User: What surface does this nanobody cover on its target, a metallo-beta-lactamase domain-containing protein from Alphaproteobacteria?

Target: MHTTNYFDTLILPSPDCPVEVAGAPKKPGTVAAMQYERLLADPYRFTSDDLQFEIFADRKEMEAEDRGPARMEYFSKGQPCLRSSPLVKTLGWALHHDGEGRVALVDPVSPAFAELMARDDITKRPGLRSKRA

Starting nanobody: QVQLQESGGGLVQPGGSLTLSCAASGYTFSEWAMGWFRQAPGKENEGVAAISEDGDSTTYADSVKGRFTISRDNAKDTVYLRMNSLKPEDTAIYYCASGWRATLSRRYYVYWGQGTQVTVSS

Modelled complex:
């Protein structure tokens, strides 16, 4: 079984992210827009696996009773982690995974970001590039 | 625990050359941009050179262009600064740093070394 979860980890904006100010996705209904909206509404409610599977299931309009088996199938294969999300790749966000793997959006210009960056108990990892360097 | 350790500093005459090395450990070096910064006595810390995580993109301060070369070896988890045509104004403590963007701005850098002294004097 595969996972996309991180623990005590701050995902930093990607090295080739084109913006210096974090912003909302412009197109509604995209995966990135759904990630943004859910993380903004409920910081630290969802792990990466929860967030990504529930968006997948919602986009397929999957019934509740089908979600258990579908989740097992979904994670039987490797899935992209949030280092590949447009939130970090193009929209300028950082993503904090807490000790239980629950995710929050973090604006790199915020005091919260500065506090997380100063903590030695939090692993830092850059987001993935959109383009090869 | 992330560690960055600079080496190769020392005393050199004007016009001389020196190569600094920075060995990294405790993390995935190849995911990070690397930079060299320096602080001269009584002066502000300044970015000198930066290199992208794959080594394909570099940037330099105007004061060192054509004289300094940054490079990296991801198989050895090491970044280098080759310094040629050294001048007295290059005298400083040199720090290597890891960041998420290959720029000369300190704001993008997370992990820092302890520094190595370079002195350019007759």
């Amino acid at each position: 079984m595969h996972t996309t979860n991180y623990f005590d980890t701050l995902i930093l904006p990607s090295p080739d992210c084109p913006v210096e100010v974090a912003g909302a996705p412009k197109k509604p209904g995209t995966v990135a827009a759904m990630q943004y909206e859910r993380l903004l509404a409920d910081p630290y409610r969802f792990t990466s696996d929860d967030l990504q599977f529930e968006i997948f299931a919602d986009r397929k309009e999957m019934e509740a009773e089908d979600r258990g088996p579908a989740r097992m199938e979904y994670f039987s294969k490797g899935q992209p982690c949030l280092r590949s999300s447009p939130l970090v790749k193009t929209l300028g966000w950082a993503l904090h995974h807490d000790g239980e793997g629950r995710v929050a959006l973090v604006d790199p210009v915020s005091p919260a970001f500065a506090e997380l960056m100063a903590r030695d108990d939090i692993t830092k990892r850059p987001g993935l590039r959109s383009k090869r360097a | 625990q992330v560690q960055l350790q600079e080496s190769g500093g020392g005393l050199v005459q004007p016009g001389g050359s020196l190569t600094l090395s920075c060995a990294a450990s405790g993390y995935t070096f190849s995911e990070w941009a690397m930079g060299w910064f320096r602080q001269a006595p009584g002066k502000e810390n300044e970015g000198v050179a930066a290199i992208s995580e794959d080594g394909d993109s570099t940037t330099y301060a105007d004061s060192v262009k054509g004289r300094f070369t940054i490079s990296r070896d991801n198989a050895k988890d090491t970044v280098y600064l080759r310094m040629n045509s050294l001048k007295p104004e290059d005298t400083a403590i040199y720090y290597c740093a890891s960041g998420w963007r290959a720029t000369l701005s300190r704001r993008y850098y997370v992990y820092w070394g302890q520094g190595t002294q370079v002195t350019v004097s007759s």

Expert: It covers a hydrophobic patch formed by target L12, P13, F113, M117 and P126, bordered by R83, K124, R125, R129 and the loop from P15 to E20. Numbering is sequential along each chain, without an antibody scheme. Nothing here is measured: every structure and effect on binding is a prediction.

User: Where does E53D+Y111P land relative to the starting design, our incumbent?

Expert: Below it, by prediction. In CDR2, D53 keeps the salt bridge to target R129 but stops packing against it. In CDR3, proline loses Y111's faint touch on target K124 and may strain the loop. Either swap could be responsible.

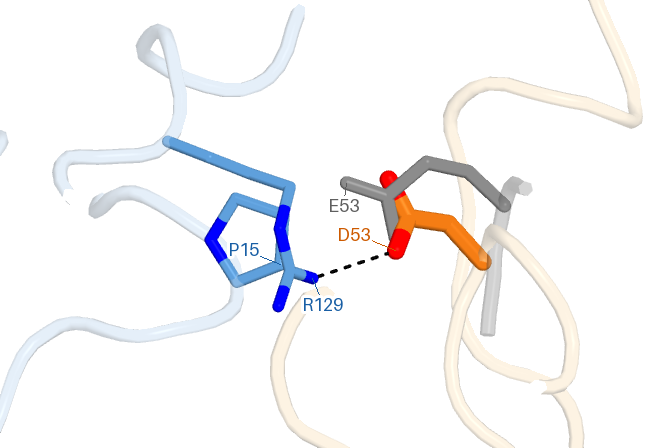
E53D beside target P15 and R129, with the old side chain gray, the new orange and target residues blue. The close-ups each come from a single predicted structure, whose polar contacts are dashed; the discussion ignores those that don't recur across predictions.

User: Where does Y108S stand?

Expert: Far behind in predicted binding. CDR3's Y108 only grazes target E20, yet with serine the complex cannot be modelled reliably. That contact hardly explains the drop; perhaps the ring supports the loop.

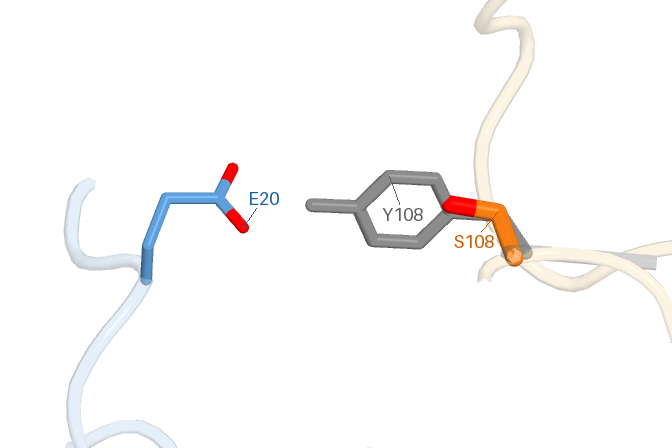
Y108S near target E20.

User: Does R101Q+R107A make the binder stickier?

Expert: No, it is predicted to be less sticky. CDR3 gives up R101's hydrogen bond to the backbone of target C17 and R107's salt bridge to target E20. Q101 merely rests on target P15, probably a poor trade.

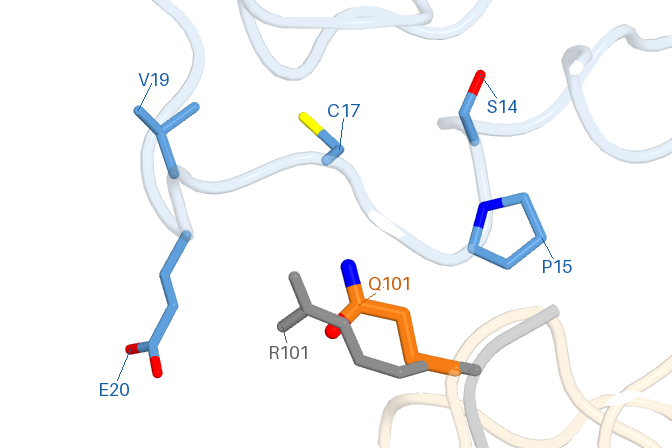
R101Q with target S14, P15, C17, V19 and E20.

User: Is R107H+Y108V an improvement or a regression?

Expert: A large predicted regression. The salt bridge to target E20 goes, and neither new residue holds a contact. Losing the charge, the ring or both could explain it.

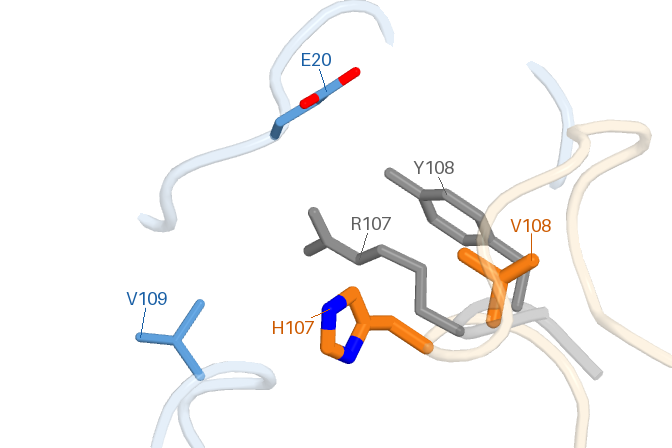
R107H+Y108V near target E20 and V109.

User: Is E31D likely to make it stickier?

Expert: No, likely less sticky. In CDR1, aspartate still pairs with target R83 and R125 and adds packing on P126. The contacts don't explain the loss, though glutamate's longer reach may give better geometry.

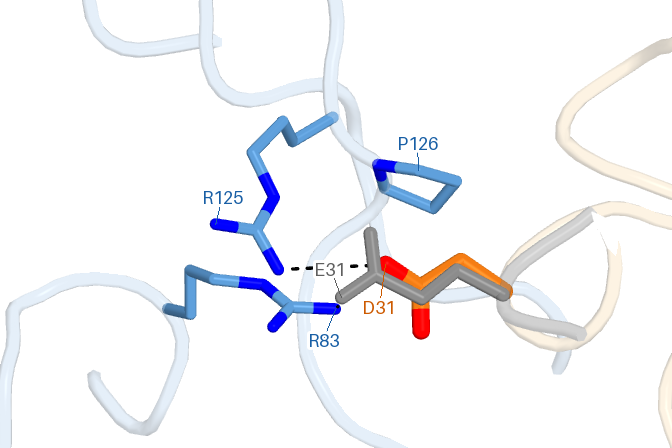
E31D with target R83, R125 and P126.

User: Where does D54T+V110A land?

Expert: Above the incumbent, by prediction, and both swaps carry forward. CDR2's T54 packs against target A133, which aspartate only brushed, while CDR3's A110 eases off target M117. Threonine may suit that nonpolar neighbor, or alanine may relieve crowding; the credit cannot be split.

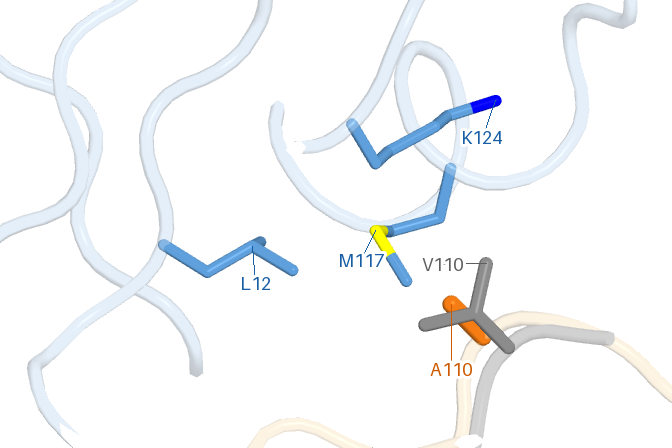
V110A with target L12, M117 and K124.

User: Where does T54A+Y108P stand against this new incumbent?

Expert: Far behind, in the model. A54 scarcely reaches target A133, and the binder's proline grazes target M117 instead of E20. Binder D56 also leaves target A133, and binder W100 leaves target P126, suggesting a wider shift.

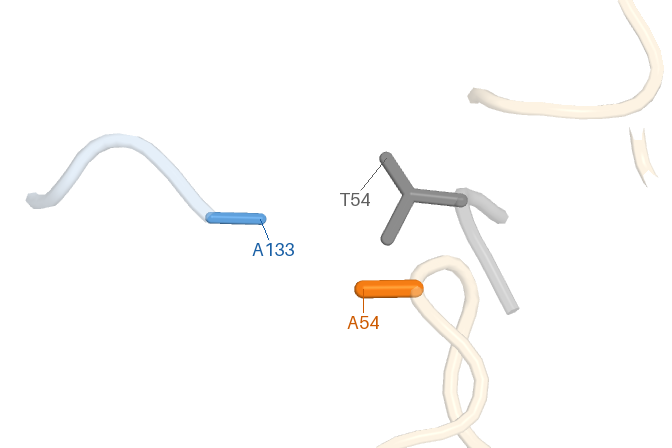
T54A beside target A133.

User: Does R101M make it stickier?

Expert: No, it is predicted to be far less sticky. In this incumbent, R101 bonds to the target's C17 backbone and forms a salt bridge with E20. Methionine offers length without charge or hydrogen-bond donors and just lies against target P15, so arginine's polar tip seems to matter.

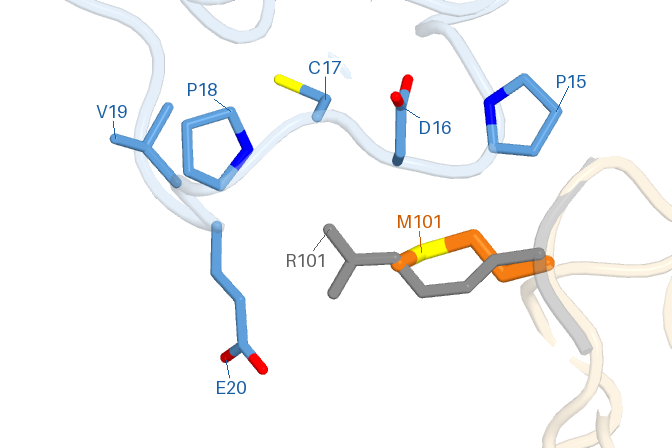
R101M beside the target loop from P15 to E20.

User: Is E31L+R101G an improvement or a regression?

Expert: A large predicted regression, with no dependable pose. The swaps remove the groups that pair with target R83, R125, C17 and E20, plausibly loosening CDR1 and CDR3 together.

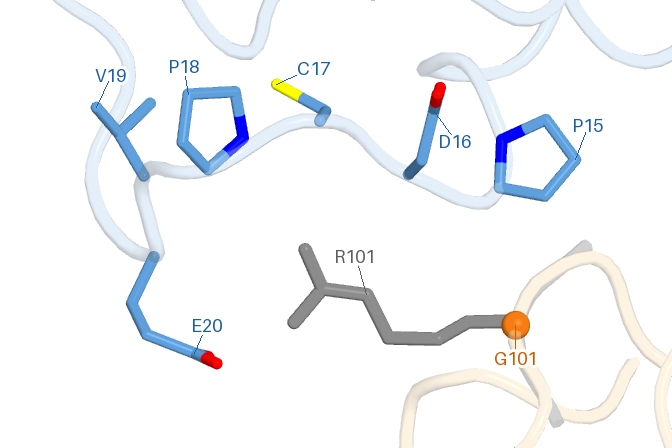
R101G beside the target loop from P15 to E20.

User: Is Y108F+Y111T likely to be stickier?

Expert: No, likely much less sticky. F108 packs against target E20, but threonine loses what Y111 supplies in this incumbent: packing on target K124 and a hydrogen bond to its backbone. That loss is a plausible cause, though it isn't isolated.

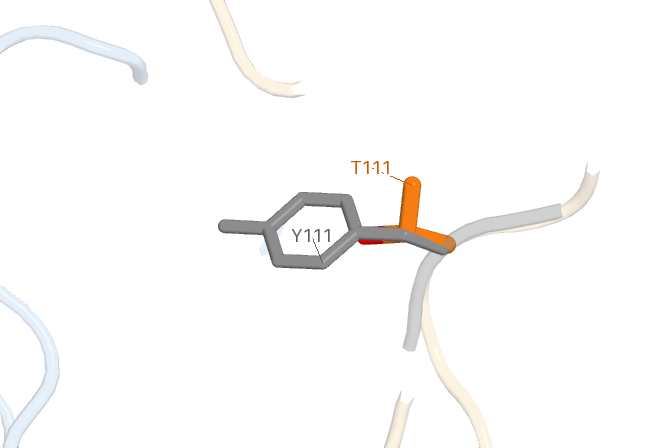
Y111T, with the old binder laid onto the new pose and no target residue close enough to draw.

User: Where does D56E land?

Expert: On par, by prediction, so D56 stays. Either acid in this CDR2 position packs against target A133, and the extra length finds no new partner.

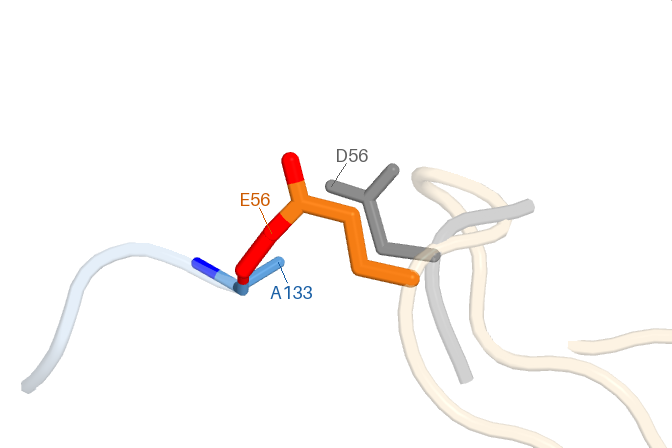
D56E beside target A133.

User: Where does E31Y+R107N stand?

Expert: Far behind in predicted binding, and the binder's placement becomes uncertain. Tyrosine cannot replace the charge facing target R83 and R125. R107 only skims target E20 and V109 here, so I suspect position 31 more.

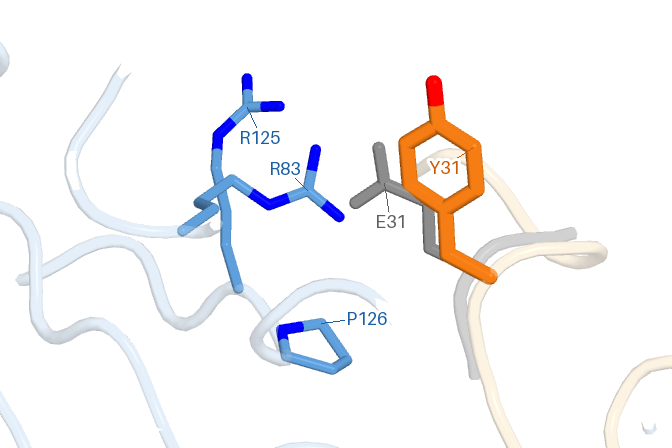
E31Y with target R83, R125 and P126.

User: Does E53S+Y111F make it stickier?

Expert: No, the prediction is far less sticky. Serine forfeits the salt bridge to target R129. Phenylalanine still packs on target K124, but the backbone hydrogen bond disappears. Binder T54 and D56 also lose target A133, so several losses may add up.

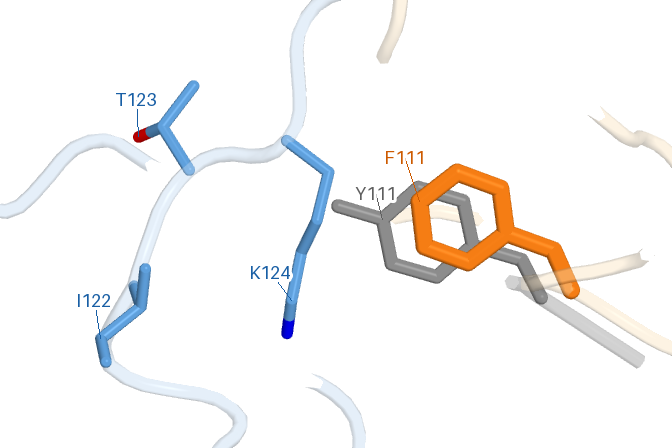
Y111F with target I122, T123 and K124.

User: Is E53D+R107K an improvement or a regression?

Expert: A predicted improvement, and both swaps join the incumbent. D53 keeps the salt bridge to target R129 and adds packing on it and on P15, while K107 has no lasting contact. Binder E31, W32 and T54 gain target P126, R125 and R129 respectively, though D56 and W100 lose some packing. The shorter acid may seat the binder more snugly, but neither swap is tested alone. The result hints that proline hurt the earlier E53D mutant.

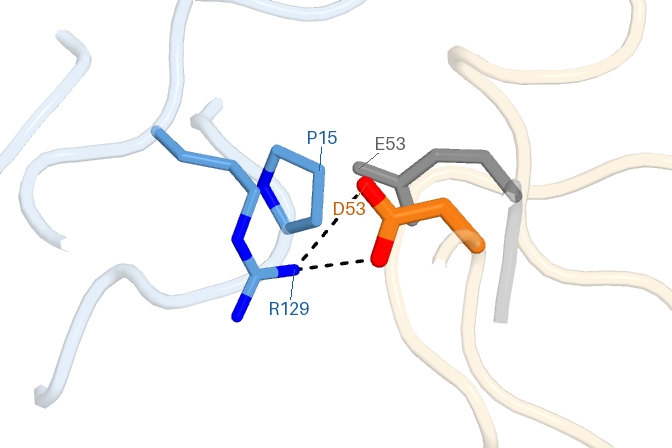
E53D with target P15 and R129.

User: Is E31K+A110I likely to be stickier?

Expert: No, likely far less sticky, and no trustworthy pose emerges. Lysine would bring positive charge to target R83 and R125. Isoleucine may also crowd target M117 and K124, where A110 now nestles.

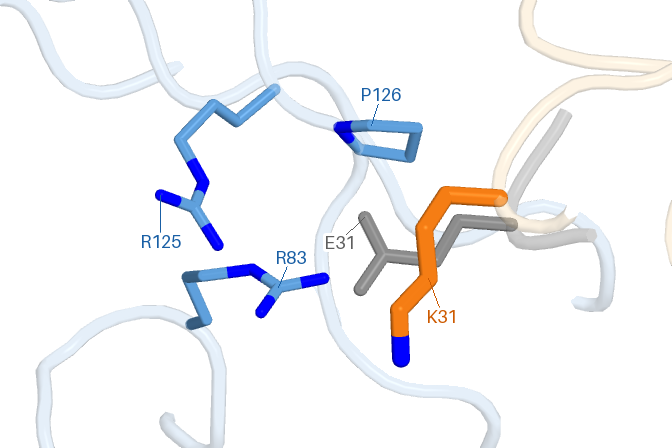
E31K with target R83, R125 and P126.

User: Where does D53E+Y108F land?

Expert: Below the incumbent, by prediction. Glutamate keeps the contacts with target P15 and R129, but phenylalanine lacks the hydroxyl for the hydrogen bond Y108 now makes to target E20. The packing recently gained by binder E31, W32 and T54 goes too, while D56 and W100 recover theirs and R101 pairs with target E20. Either swap could account for the decline.

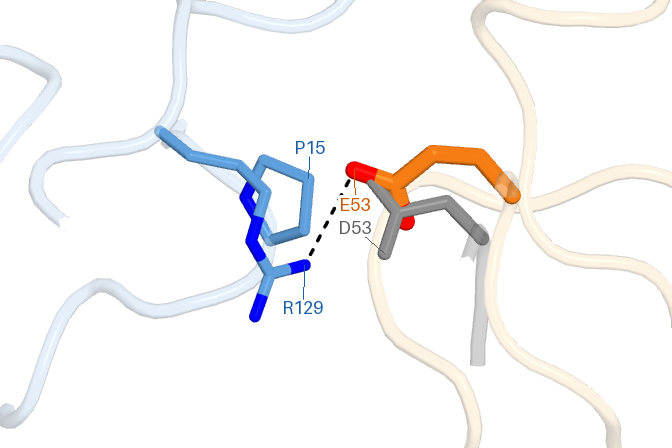
D53E with target P15 and R129.

User: Where does E31L stand by itself?

Expert: Far behind in predicted binding. Leucine still packs on target P126 but cannot form salt bridges with R83 and R125, and binder A110 slips off target M117. This single swap suggests that packing cannot stand in for the acid.

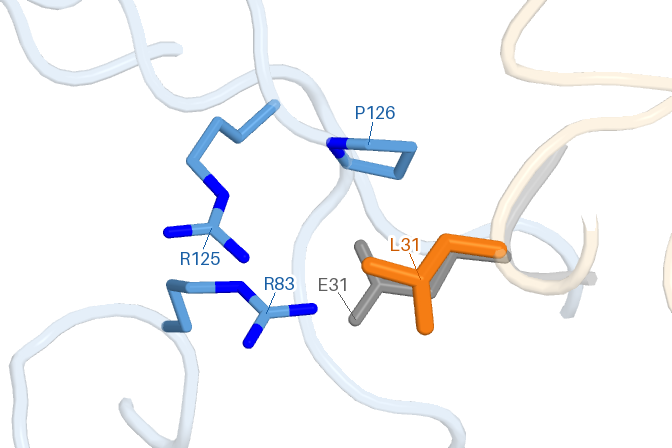
E31L with target R83, R125 and P126.

User: Does W100Y make it stickier?

Expert: Yes, it is predicted to be stickier and becomes the incumbent. In CDR3, tyrosine covers target L12, P13, F113 and M117 just as tryptophan does, while binder D53 loses its packing on target R129 but keeps the salt bridge. The contacts don't explain the gain; the smaller ring may simply fit more comfortably.

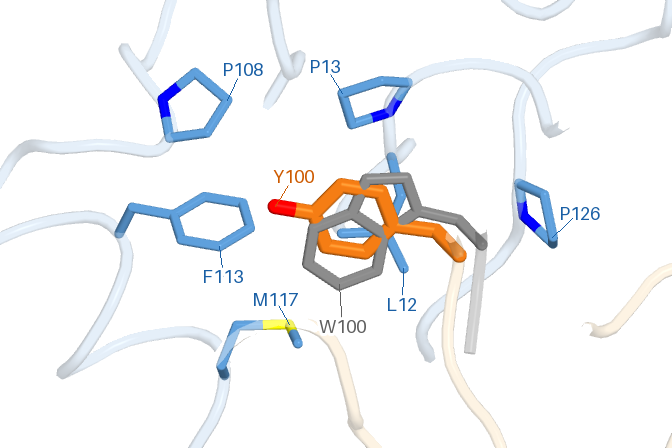
W100Y with target L12, P13, P108, F113, M117 and P126.

User: Which design is best overall?

Expert: The one carrying E53D+D54T+W100Y+R107K+V110A. Its interface is modelled with confidence, and it is predicted to bind far better than the start.

Final nanobody: QVQLQESGGGLVQPGGSLTLSCAASGYTFSEWAMGWFRQAPGKENEGVAAISDTGDSTTYADSVKGRFTISRDNAKDTVYLRMNSLKPEDTAIYYCASGYRATLSRKYYAYWGQGTQVTVSS

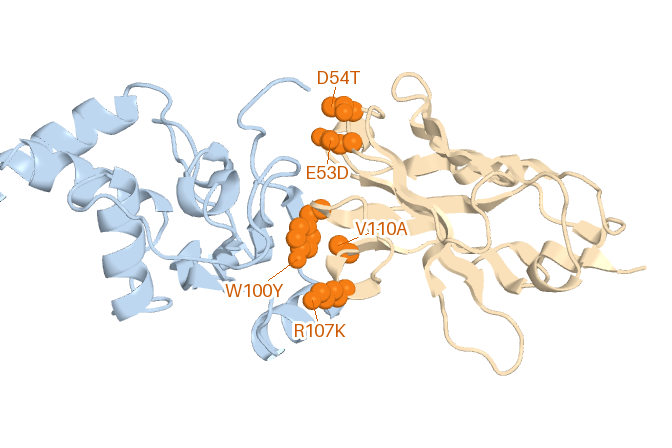
The final complex, with the target pale blue, the binder pale orange and side chains that differ from the start as orange spheres.

User: What does this target want from a binder?

Expert: The predictions favor an aromatic center ringed by matched charges and hydrogen bonds. Binder position 100 covers the hydrophobic patch, preferably with tyrosine, while W32 packs on target L12, K124 and P126. Position 31 favors glutamate against target R83 and R125, and position 101 favors arginine, bonding to the backbone of target C17 and V19.

With less certainty, since the evidence comes mostly from paired swaps, the predictions favor an acid at binder 53 for target R129, threonine at 54 for target A133, alanine at 110 beside target M117, and tyrosines at 108 and 111 to bond with target E20 and the K124 backbone. Position 56 accepts either acid, and lysine at 107 needs no steady contact.

The changes to avoid are shortening or neutralizing E31, replacing R101 with a nonpolar side chain, and shrinking Y108. Every mutant with a new proline in CDR3 or a replacement for Y111 is also predicted to bind worse, though each carries another swap.